Interviewer: The target is DNA polymerase III subunit beta, from Hyphomicrobiales.
Target sequence: MTTTSASLKPRSRAEVLDRLRSEADAVKALGVTSLYLFGSALRDEIGPASDVDVFVDYDPQGPFNAFDLVAAKRHLEEQLGVRVDLTTRRGLHPLIRAEVEKTALRVF
Starting binder, the baseline: QSPYDYFGFGELLFDVFMEMFRRRFPKYYEKYGRRILEAGKLTPEVRDELLADIGAREFLDFLEEVLEETERRRRQ

Folding the sequences together gives this model.
Amino acid sequence: MTTTSASLKPRSRAEVLDRLRSEADAVKALGVTSLYLFGSALRDEIGPASDVDVFVDYDPQGPFNAFDLVAAKRHLEEQLGVRVDLTTRRGLHPLIRAEVEKTALRVF
Amino acid sequence: QSPYDYFGFGELLFDVFMEMFRRRFPKYYEKYGRRILEAGKLTPEVRDELLADIGAREFLDFLEEVLEETERRRRQ
Repeated sequence: MTTTSASLKPRSRAEVLDRLRSEADAVKALGVTSLYLFGSALRDEIGPASDVDVFVDYDPQGPFNAFDLVAAKRHLEEQLGVRVDLTTRRGLHPLIRAEVEKTALRVF
Repeated sequence: QSPYDYFGFGELLFDVFMEMFRRRFPKYYEKYGRRILEAGKLTPEVRDELLADIGAREFLDFLEEVLEETERRRRQ
């Protein structure tokens, strides 16, 4: 497989998924237990200016905090070469939360 | 445990967060500031409400700024 450099923007859902999966160990090391893709990348509507939308789970009994979210976002942005909008299930806007949770694709 | 140490970085980080939060988001400081102060931290509940209310992109960018300012102050 041709390896896409971290500086090249992903062009498809499959490429986004491959890159996110490659980062699973690093993101889990920050306290994330699962990661879901939603939004335009899920719908395979990725253009040059598109953001990648994800939400994460974590152990609510563990030490995971808001700055671990920042660290995960930074890491993913560095490795994907595009802006990543990262949130939690409860951090999804109430108007879209149910639909996003129903349709999101589990990456890991 | 949290990568941000309780003994120095944690207290300064909380103070910088509260200062910058009040300045940048006065509406949300009015709404959440007392709860944050009383808890001494961003509880999961308040964190998630802020992510939903402000928007995850803007709020996490703000938290990055708080981290940067905190580190800048620690080195002075």
Everything said here about structure and binding is presumably a sensible estimate from a structure prediction model; none of it has been measured. Take the variant with two swaps in the binder, S to L at position 2 and V to L at position 66. Can the pair be regarded as beneficial for engagement of the target?

Designer: No, it is predicted to be strongly detrimental, so the baseline stays as it is. S2 sits in the loop at the binder's start and V66 in helix 4, and neither holds a lasting contact with the target in the baseline model. With both leucines in place, the model no longer settles on a reliable placement against the target. The contacts don't explain why, and the pair can't be split to assign blame.

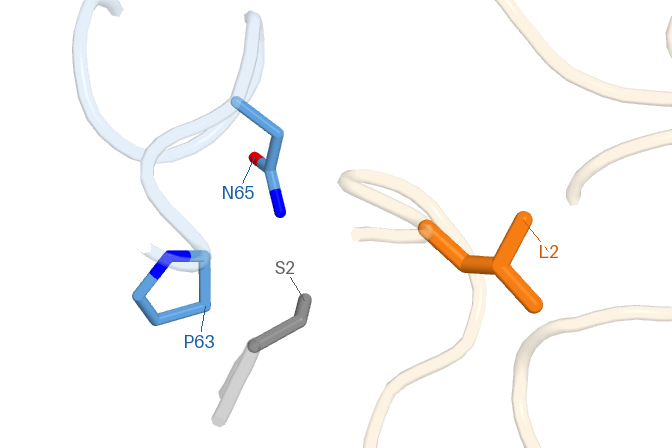
S to L at position 2 of the binder, laid onto the earlier design's pose, with the old side chain in gray, the new one in orange and the target's P63 and N65 in blue. Here and below, any dashes link polar atoms that lie close in one sampled model; the description keeps to bonds found in a majority of the models.

Interviewer: Next, P to F at position 3 and A to S at position 56. How does binding shift, if at all, with this variant?

Designer: It shifts upward, by a plain margin in the predictions, and both swaps carry forward into the baseline. P3, in the opening loop, only grazes the target's N65, and F3 has no lasting contact at all. At position 56 in helix 4, alanine rests against the target's T87. Serine keeps that contact and adds a hydrogen bond to the target's D85. A small polar side chain plausibly suits this spot beside an acid, though the swaps were made together and the gain can't be pinned on either.

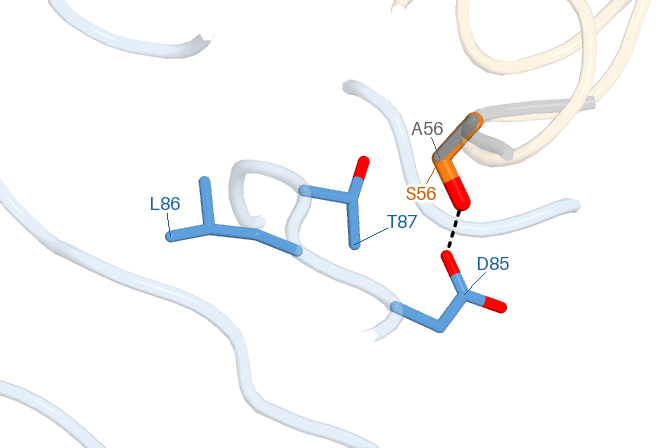
A to S at position 56 of the binder, with the target's D85, L86 and T87.

Interviewer: Now helix 3 of the binder: R to K at position 47 with L to V at position 51. Does this improve binding, or is it a liability?

Designer: It's a liability, and a large one by prediction; the baseline holds. R47 hydrogen-bonds to the target's Y58 and lies against Y58, A66 and L69, while L51 sits against the target's G91. In the variant the modelled placement becomes unreliable, so there are no new contacts worth reading. Lysine keeps the positive charge, so charge alone evidently doesn't rescue this pair. Valine is smaller than leucine and may fill its spot less well, but that is an inference.

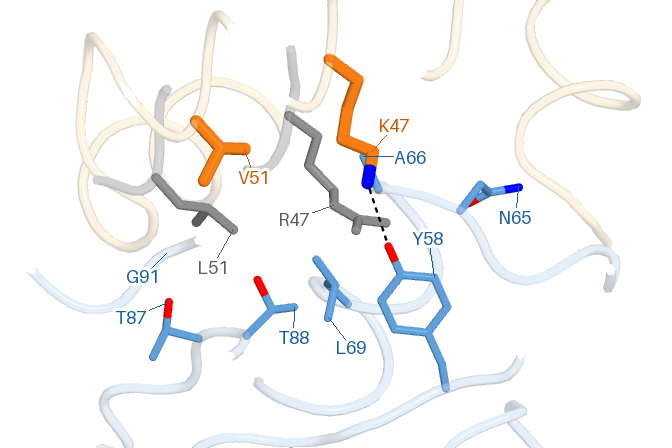
R to K at position 47 and L to V at position 51 of the binder, with the target's Y58, N65, A66, L69, T87, T88 and G91.

Interviewer: F to E at position 3 and D to E at position 48. For binding to the target, is that an upgrade or a downgrade?

Designer: A downgrade, predicted to be large, so the baseline is unchanged. That is surprising from the contacts alone. D48, in helix 3, hydrogen-bonds to the target's T88 and lies against R90. The longer E48 keeps both, adds hydrogen bonds to Y58 and to the backbone of G91, and R47 gains one to the backbone of the target's F64. What disappears is the backbone-to-backbone hydrogen bond between the binder's A52 and G91. Glutamate's extra length may crowd this stretch, but the contacts don't settle it. Position 3 touches nothing steadily with either residue.

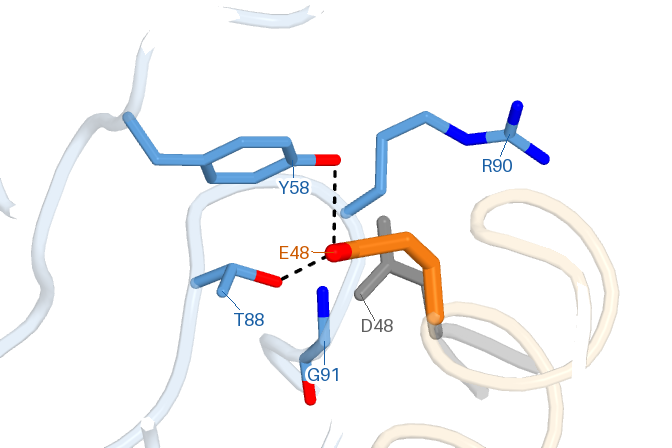
D to E at position 48 of the binder, with the target's Y58, T88, R90 and G91.

Interviewer: R to E at position 47, together with L to M at position 51. Can that be regarded as beneficial?

Designer: No, it is predicted to be strongly detrimental, and the baseline stays. E47 still lies against the target's A66, picks up N65 and hydrogen-bonds to the backbone of A66, but it gives up Y58 and L69. M51 loses the steady contact with G91 that L51 had. Two hydrogen bonds go as well: A52 to G91, backbone to backbone, and S56 to D85. Glutamate is shorter than arginine and carries the opposite charge, which may be why it leaves Y58. The share owed to each swap is unknown.

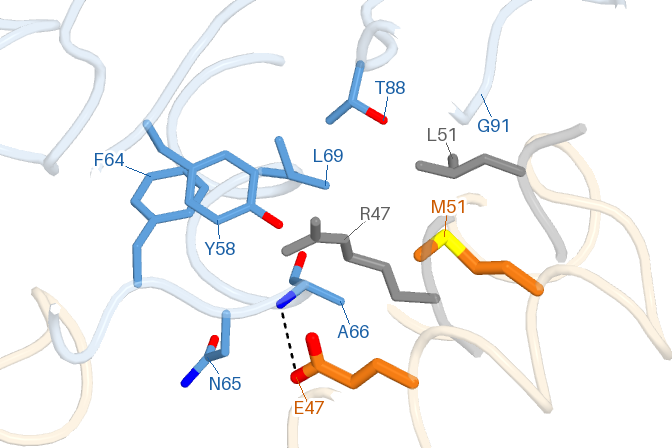
R to E at position 47 and L to M at position 51 of the binder, with the target's Y58, F64, N65, A66, L69, T88 and G91.

Interviewer: L to W at position 51 and L to I at position 63. How does binding shift, if at all?

Designer: It shifts downward, by a large predicted margin; the baseline is kept. L63, in helix 4, nestles among the target's A66, F67 and V70, and I63 keeps all three. W51 trades G91 for T88, and the whole binder moves in the model. R47 loses its contacts with Y58 and A66, while the binder's F3 and F17 gain the target's F67 and its F7 gains A71. Tryptophan is much bulkier than leucine, so it may be what pushes the binder out of place, though the pairing leaves that open.

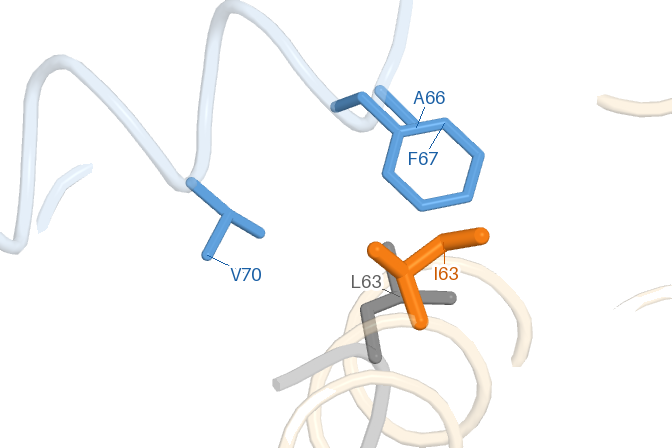
L to I at position 63 of the binder, with the target's A66, F67 and V70.

Interviewer: Y to H at position 4 with L to A at position 63. Does it improve binding, or is it a liability?

Designer: It's a liability, again large by prediction, and the baseline stands. Y4, in the opening loop, lies against the target's F67, and L63 covers A66, F67 and V70. With both swaps, the model can't place the binder reliably. Alanine is much smaller than leucine and likely leaves part of that greasy patch uncovered. Histidine is also smaller and more polar than tyrosine, so either swap could contribute.

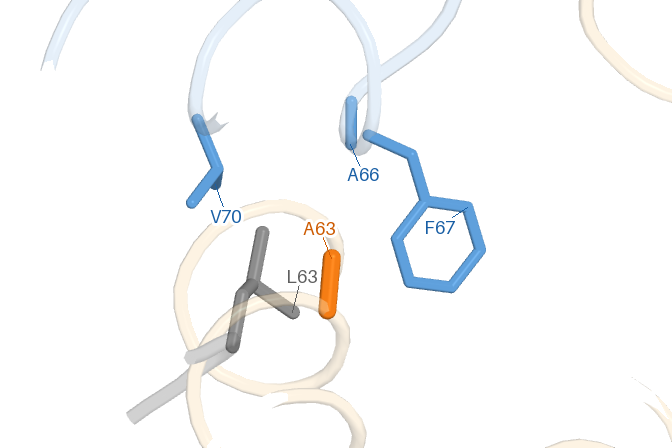
L to A at position 63 of the binder, with the target's A66, F67 and V70.

Interviewer: Two more helix 4 positions: L to K at 63 and L to M at 67. Upgrade or downgrade?

Designer: A downgrade, and a large one in the predictions, so the baseline is not replaced. L63 sits on the target's A66, F67 and V70, and L67 rests on F67. Neither contact can be followed into the variant, because its modelled placement is unreliable. A charged lysine is a poor match for a greasy patch, which is the likelier problem, though methionine at 67 isn't tested separately here.

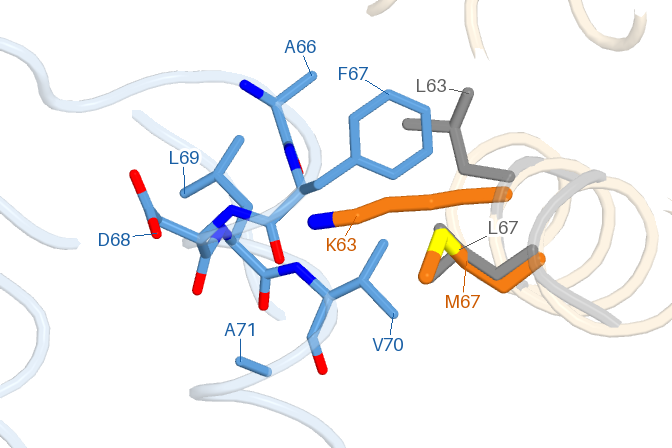
L to K at position 63 and L to M at position 67 of the binder, laid onto the earlier design's pose, with the target's A66, F67, D68, L69, V70 and A71.

Interviewer: L to P at position 13 and R to W at position 47. Is that pair beneficial?

Designer: No, it is predicted to be inconsequential, and the baseline remains. L13, in helix 1, rests on the target's F67, and P13 loses that. W47 keeps the hydrogen bond to Y58 and the contacts with Y58, A66 and L69, then adds F64 and N65. Nearby, the binder's P44 reaches Y58 and P60, and D48 gains a hydrogen bond to Y58. The broad aromatic ring at 47 may be making up for what is lost at 13, but the pair can't show that directly.

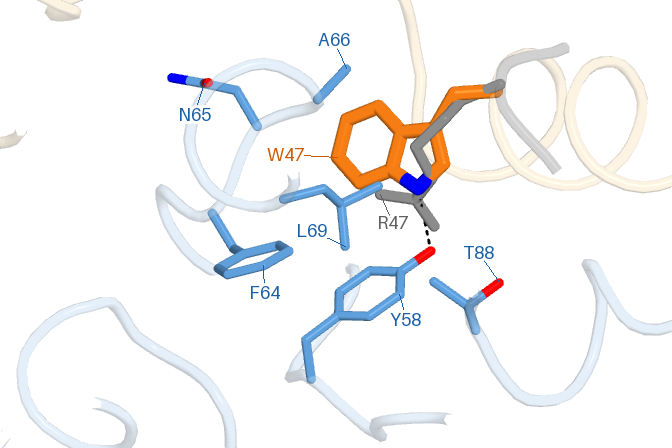
R to W at position 47 of the binder, with the target's Y58, F64, N65, A66, L69 and T88.

Interviewer: D to N at position 5, and R to M at position 47. How does binding shift, if at all?

Designer: It shifts upward, plainly so in the predictions, and both swaps join the baseline. D5, in the opening loop, has no lasting contact, and N5 merely brushes the target's P63 and N65. M47 gives up arginine's hydrogen bond to Y58 and its contact with L69, but still lies against Y58 and A66 and adds N65. P44 now meets Y58 and P60, and D48 hydrogen-bonds to Y58. An uncharged, flexible side chain seems to suit this surface, with the caveat that position 5 changed too.

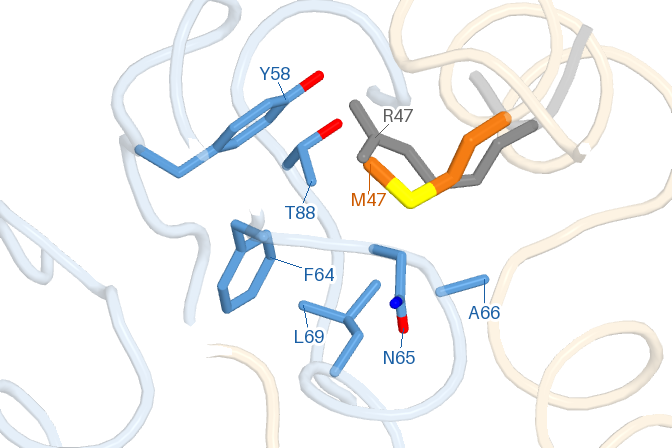
R to M at position 47 of the binder, with the target's Y58, F64, N65, A66, L69 and T88.

Interviewer: S to T at position 56 and L to A at position 67. Does this improve binding, or is it a liability?

Designer: It's a liability, with a large predicted loss; the baseline stays. T56 keeps S56's contact with the target's T87 and adds a hydrogen bond to it. A67 only skims the target's F67, where L67 had a firm hold. E68 gains a salt bridge with the target's R74, but A52 loses its backbone hydrogen bond with G91 and L60 loses L86. Alanine is probably too small to reach F67 well, although threonine's extra bulk can't be ruled out as a cause.

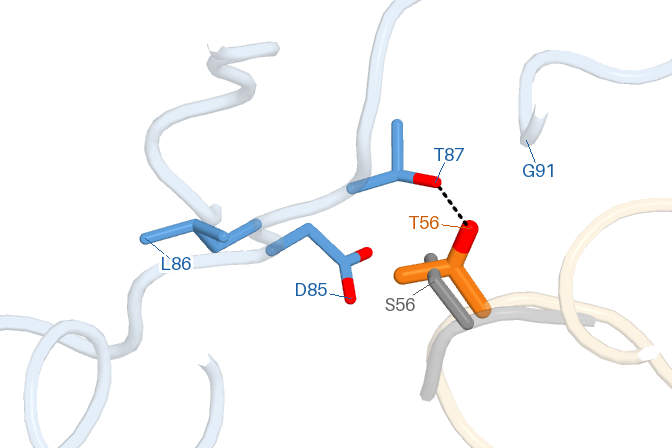
S to T at position 56 of the binder, with the target's D85, L86, T87 and G91.

Interviewer: Q to N at position 1 and V to I at position 46. Upgrade or downgrade?

Designer: Neither; it is predicted to be a sideways move, so the baseline is kept. Q1, at the very start of the binder, lightly brushes the target's A29, G31 and P63, and the shorter N1 brushes only P63. Position 46, in helix 3, has no lasting contact before or after. Neither residue has much hold on the target, which fits the flat result.

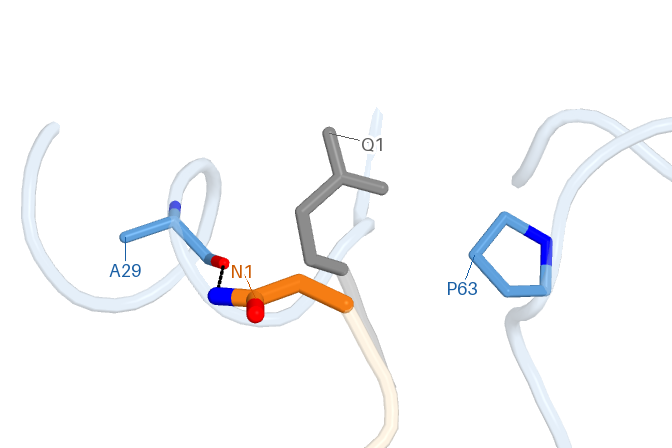
Q to N at position 1 of the binder, with the target's A29 and P63.

Interviewer: L to M at position 13 with D to R at position 48. Can that be regarded as beneficial?

Designer: No, it is predicted to be strongly detrimental, and the baseline holds. L13 rests on the target's F67. D48 hydrogen-bonds to Y58 and T88 and lies against R90. In the variant, the model finds no dependable placement. Arginine at 48 would put a positive charge near the target's own R90, and that repulsion is the likelier cause, though methionine at 13 came along with it.

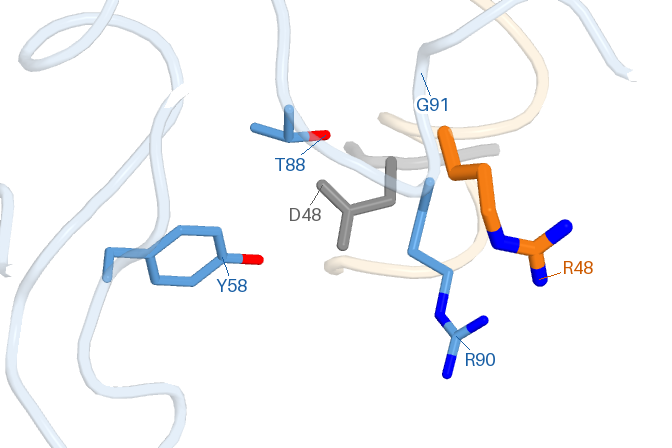
D to R at position 48 of the binder, with the target's Y58, T88, R90 and G91.

Interviewer: A gentler change at 48, D to N, with L to F at position 67. How does binding shift?

Designer: It shifts downward, plainly but not drastically in the predictions; the baseline stays. N48 keeps every contact D48 had: Y58, T88 and R90. The binder's new F67 only skims the target's F67 and R74, so phenylalanine holds less firmly than leucine did. P44 also loses Y58 and P60, and the binder's E64 comes near the target's E77, which has the same charge. Losing the negative charge beside R90 may matter too, but the two swaps can't be separated.

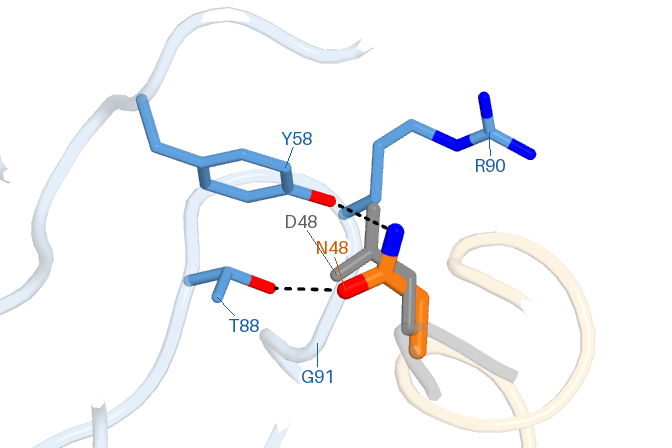
D to N at position 48 of the binder, with the target's Y58, T88, R90 and G91.

Interviewer: The same D to N at position 48, now with L to F at position 51. Does it improve binding, or is it a liability?

Designer: It's a liability, predicted to be large, and the baseline is unchanged. N48 keeps T88 and R90 but loses its hydrogen bond to Y58. L51 touches the target's T88 and G91; F51 keeps G91 and swaps T88 for L69. A52 then loses its hold on G91 altogether, including the backbone hydrogen bond, and P44 loses Y58. Phenylalanine is bulkier than leucine and may be forcing helix 3 away from G91.

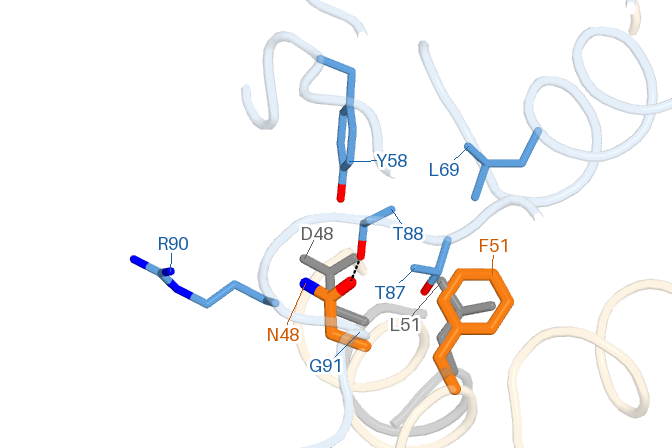
D to N at position 48 and L to F at position 51 of the binder, with the target's Y58, L69, T87, T88, R90 and G91.

Interviewer: E to D at position 64 and L to Q at position 67. Upgrade or downgrade?

Designer: Neither; it is a sideways move by prediction, and the baseline is retained. E64, in helix 4, forms a salt bridge with the target's K73 and lies against V70. The shorter D64 loses both but forms a salt bridge with R74 instead. Q67 still rests on the target's F67. Keeping an acid near these two positive residues may be why little changes.

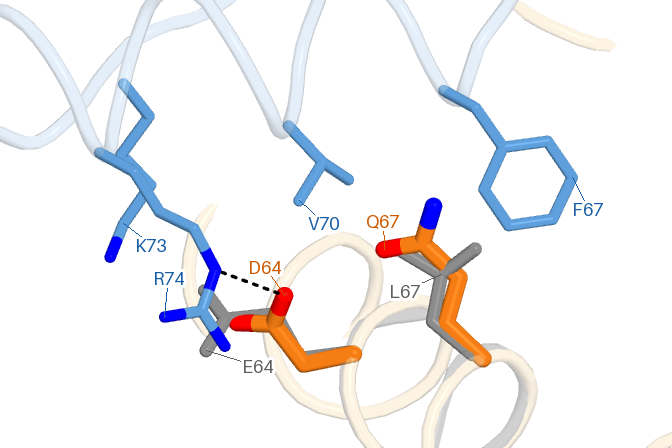
E to D at position 64 and L to Q at position 67 of the binder, with the target's F67, V70, K73 and R74.

Interviewer: Which design comes out best overall?

Designer: The variant that brought in N5 and M47, on top of F3 and S56. It is predicted to be better than the starting design, and its modelled interface is confident.
Final binder: QSFYNYFGFGELLFDVFMEMFRRRFPKYYEKYGRRILEAGKLTPEVMDELLADIGSREFLDFLEEVLEETERRRRQ

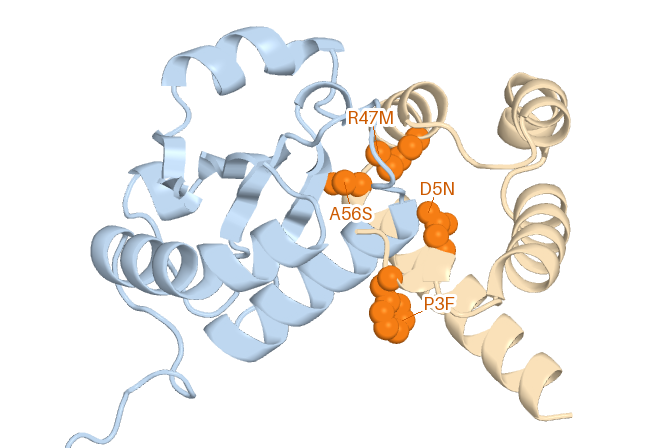
The whole final complex, with the target in pale blue, the binder in pale orange and the side chains that differ from the start as orange spheres.

Interviewer: So what does this target want from a binder?

Designer: The predictions favor a greasy core with polar and charged contacts around it. In helix 4, L63 covers the target's A66, F67 and V70. Alanine and lysine there both came with large losses, and even isoleucine, which kept the contacts, sat in a losing pair. L67 rests on F67; alanine, methionine and phenylalanine all appeared in losing pairs, but glutamine was tolerated, so greasiness isn't strictly required.

In helix 3, leucine at 51 is the safest choice beside T88 and G91. Valine, methionine, tryptophan and phenylalanine all came with large losses, though always with a second swap. Position 47 favors an uncharged side chain that can reach Y58, N65 and A66: methionine was in a winning pair and tryptophan in a level one, while lysine and glutamate were in losing pairs. At 48, keep aspartate for Y58, T88 and R90. Glutamate, asparagine and arginine all lost ground, and a positive charge looks the riskiest.

Position 56 suits a small serine beside T87, and position 64 wants an acid facing K73 or R74. R57, which pairs with the target's D51 and D85, and L60, on L69, K73 and L86, were never varied, so they are best left alone. The same goes for A52 and its backbone bond to G91, which vanished in several losing variants.

The opening loop and helix 1 are less clear. Y4 and L13 both touch F67, yet losing L13 cost little when W47 came with it. Above all, avoid bulk near G91, charge on the greasy patch and positive charge near R90. Because every variant changed two positions, each of these lessons is a lead to test singly.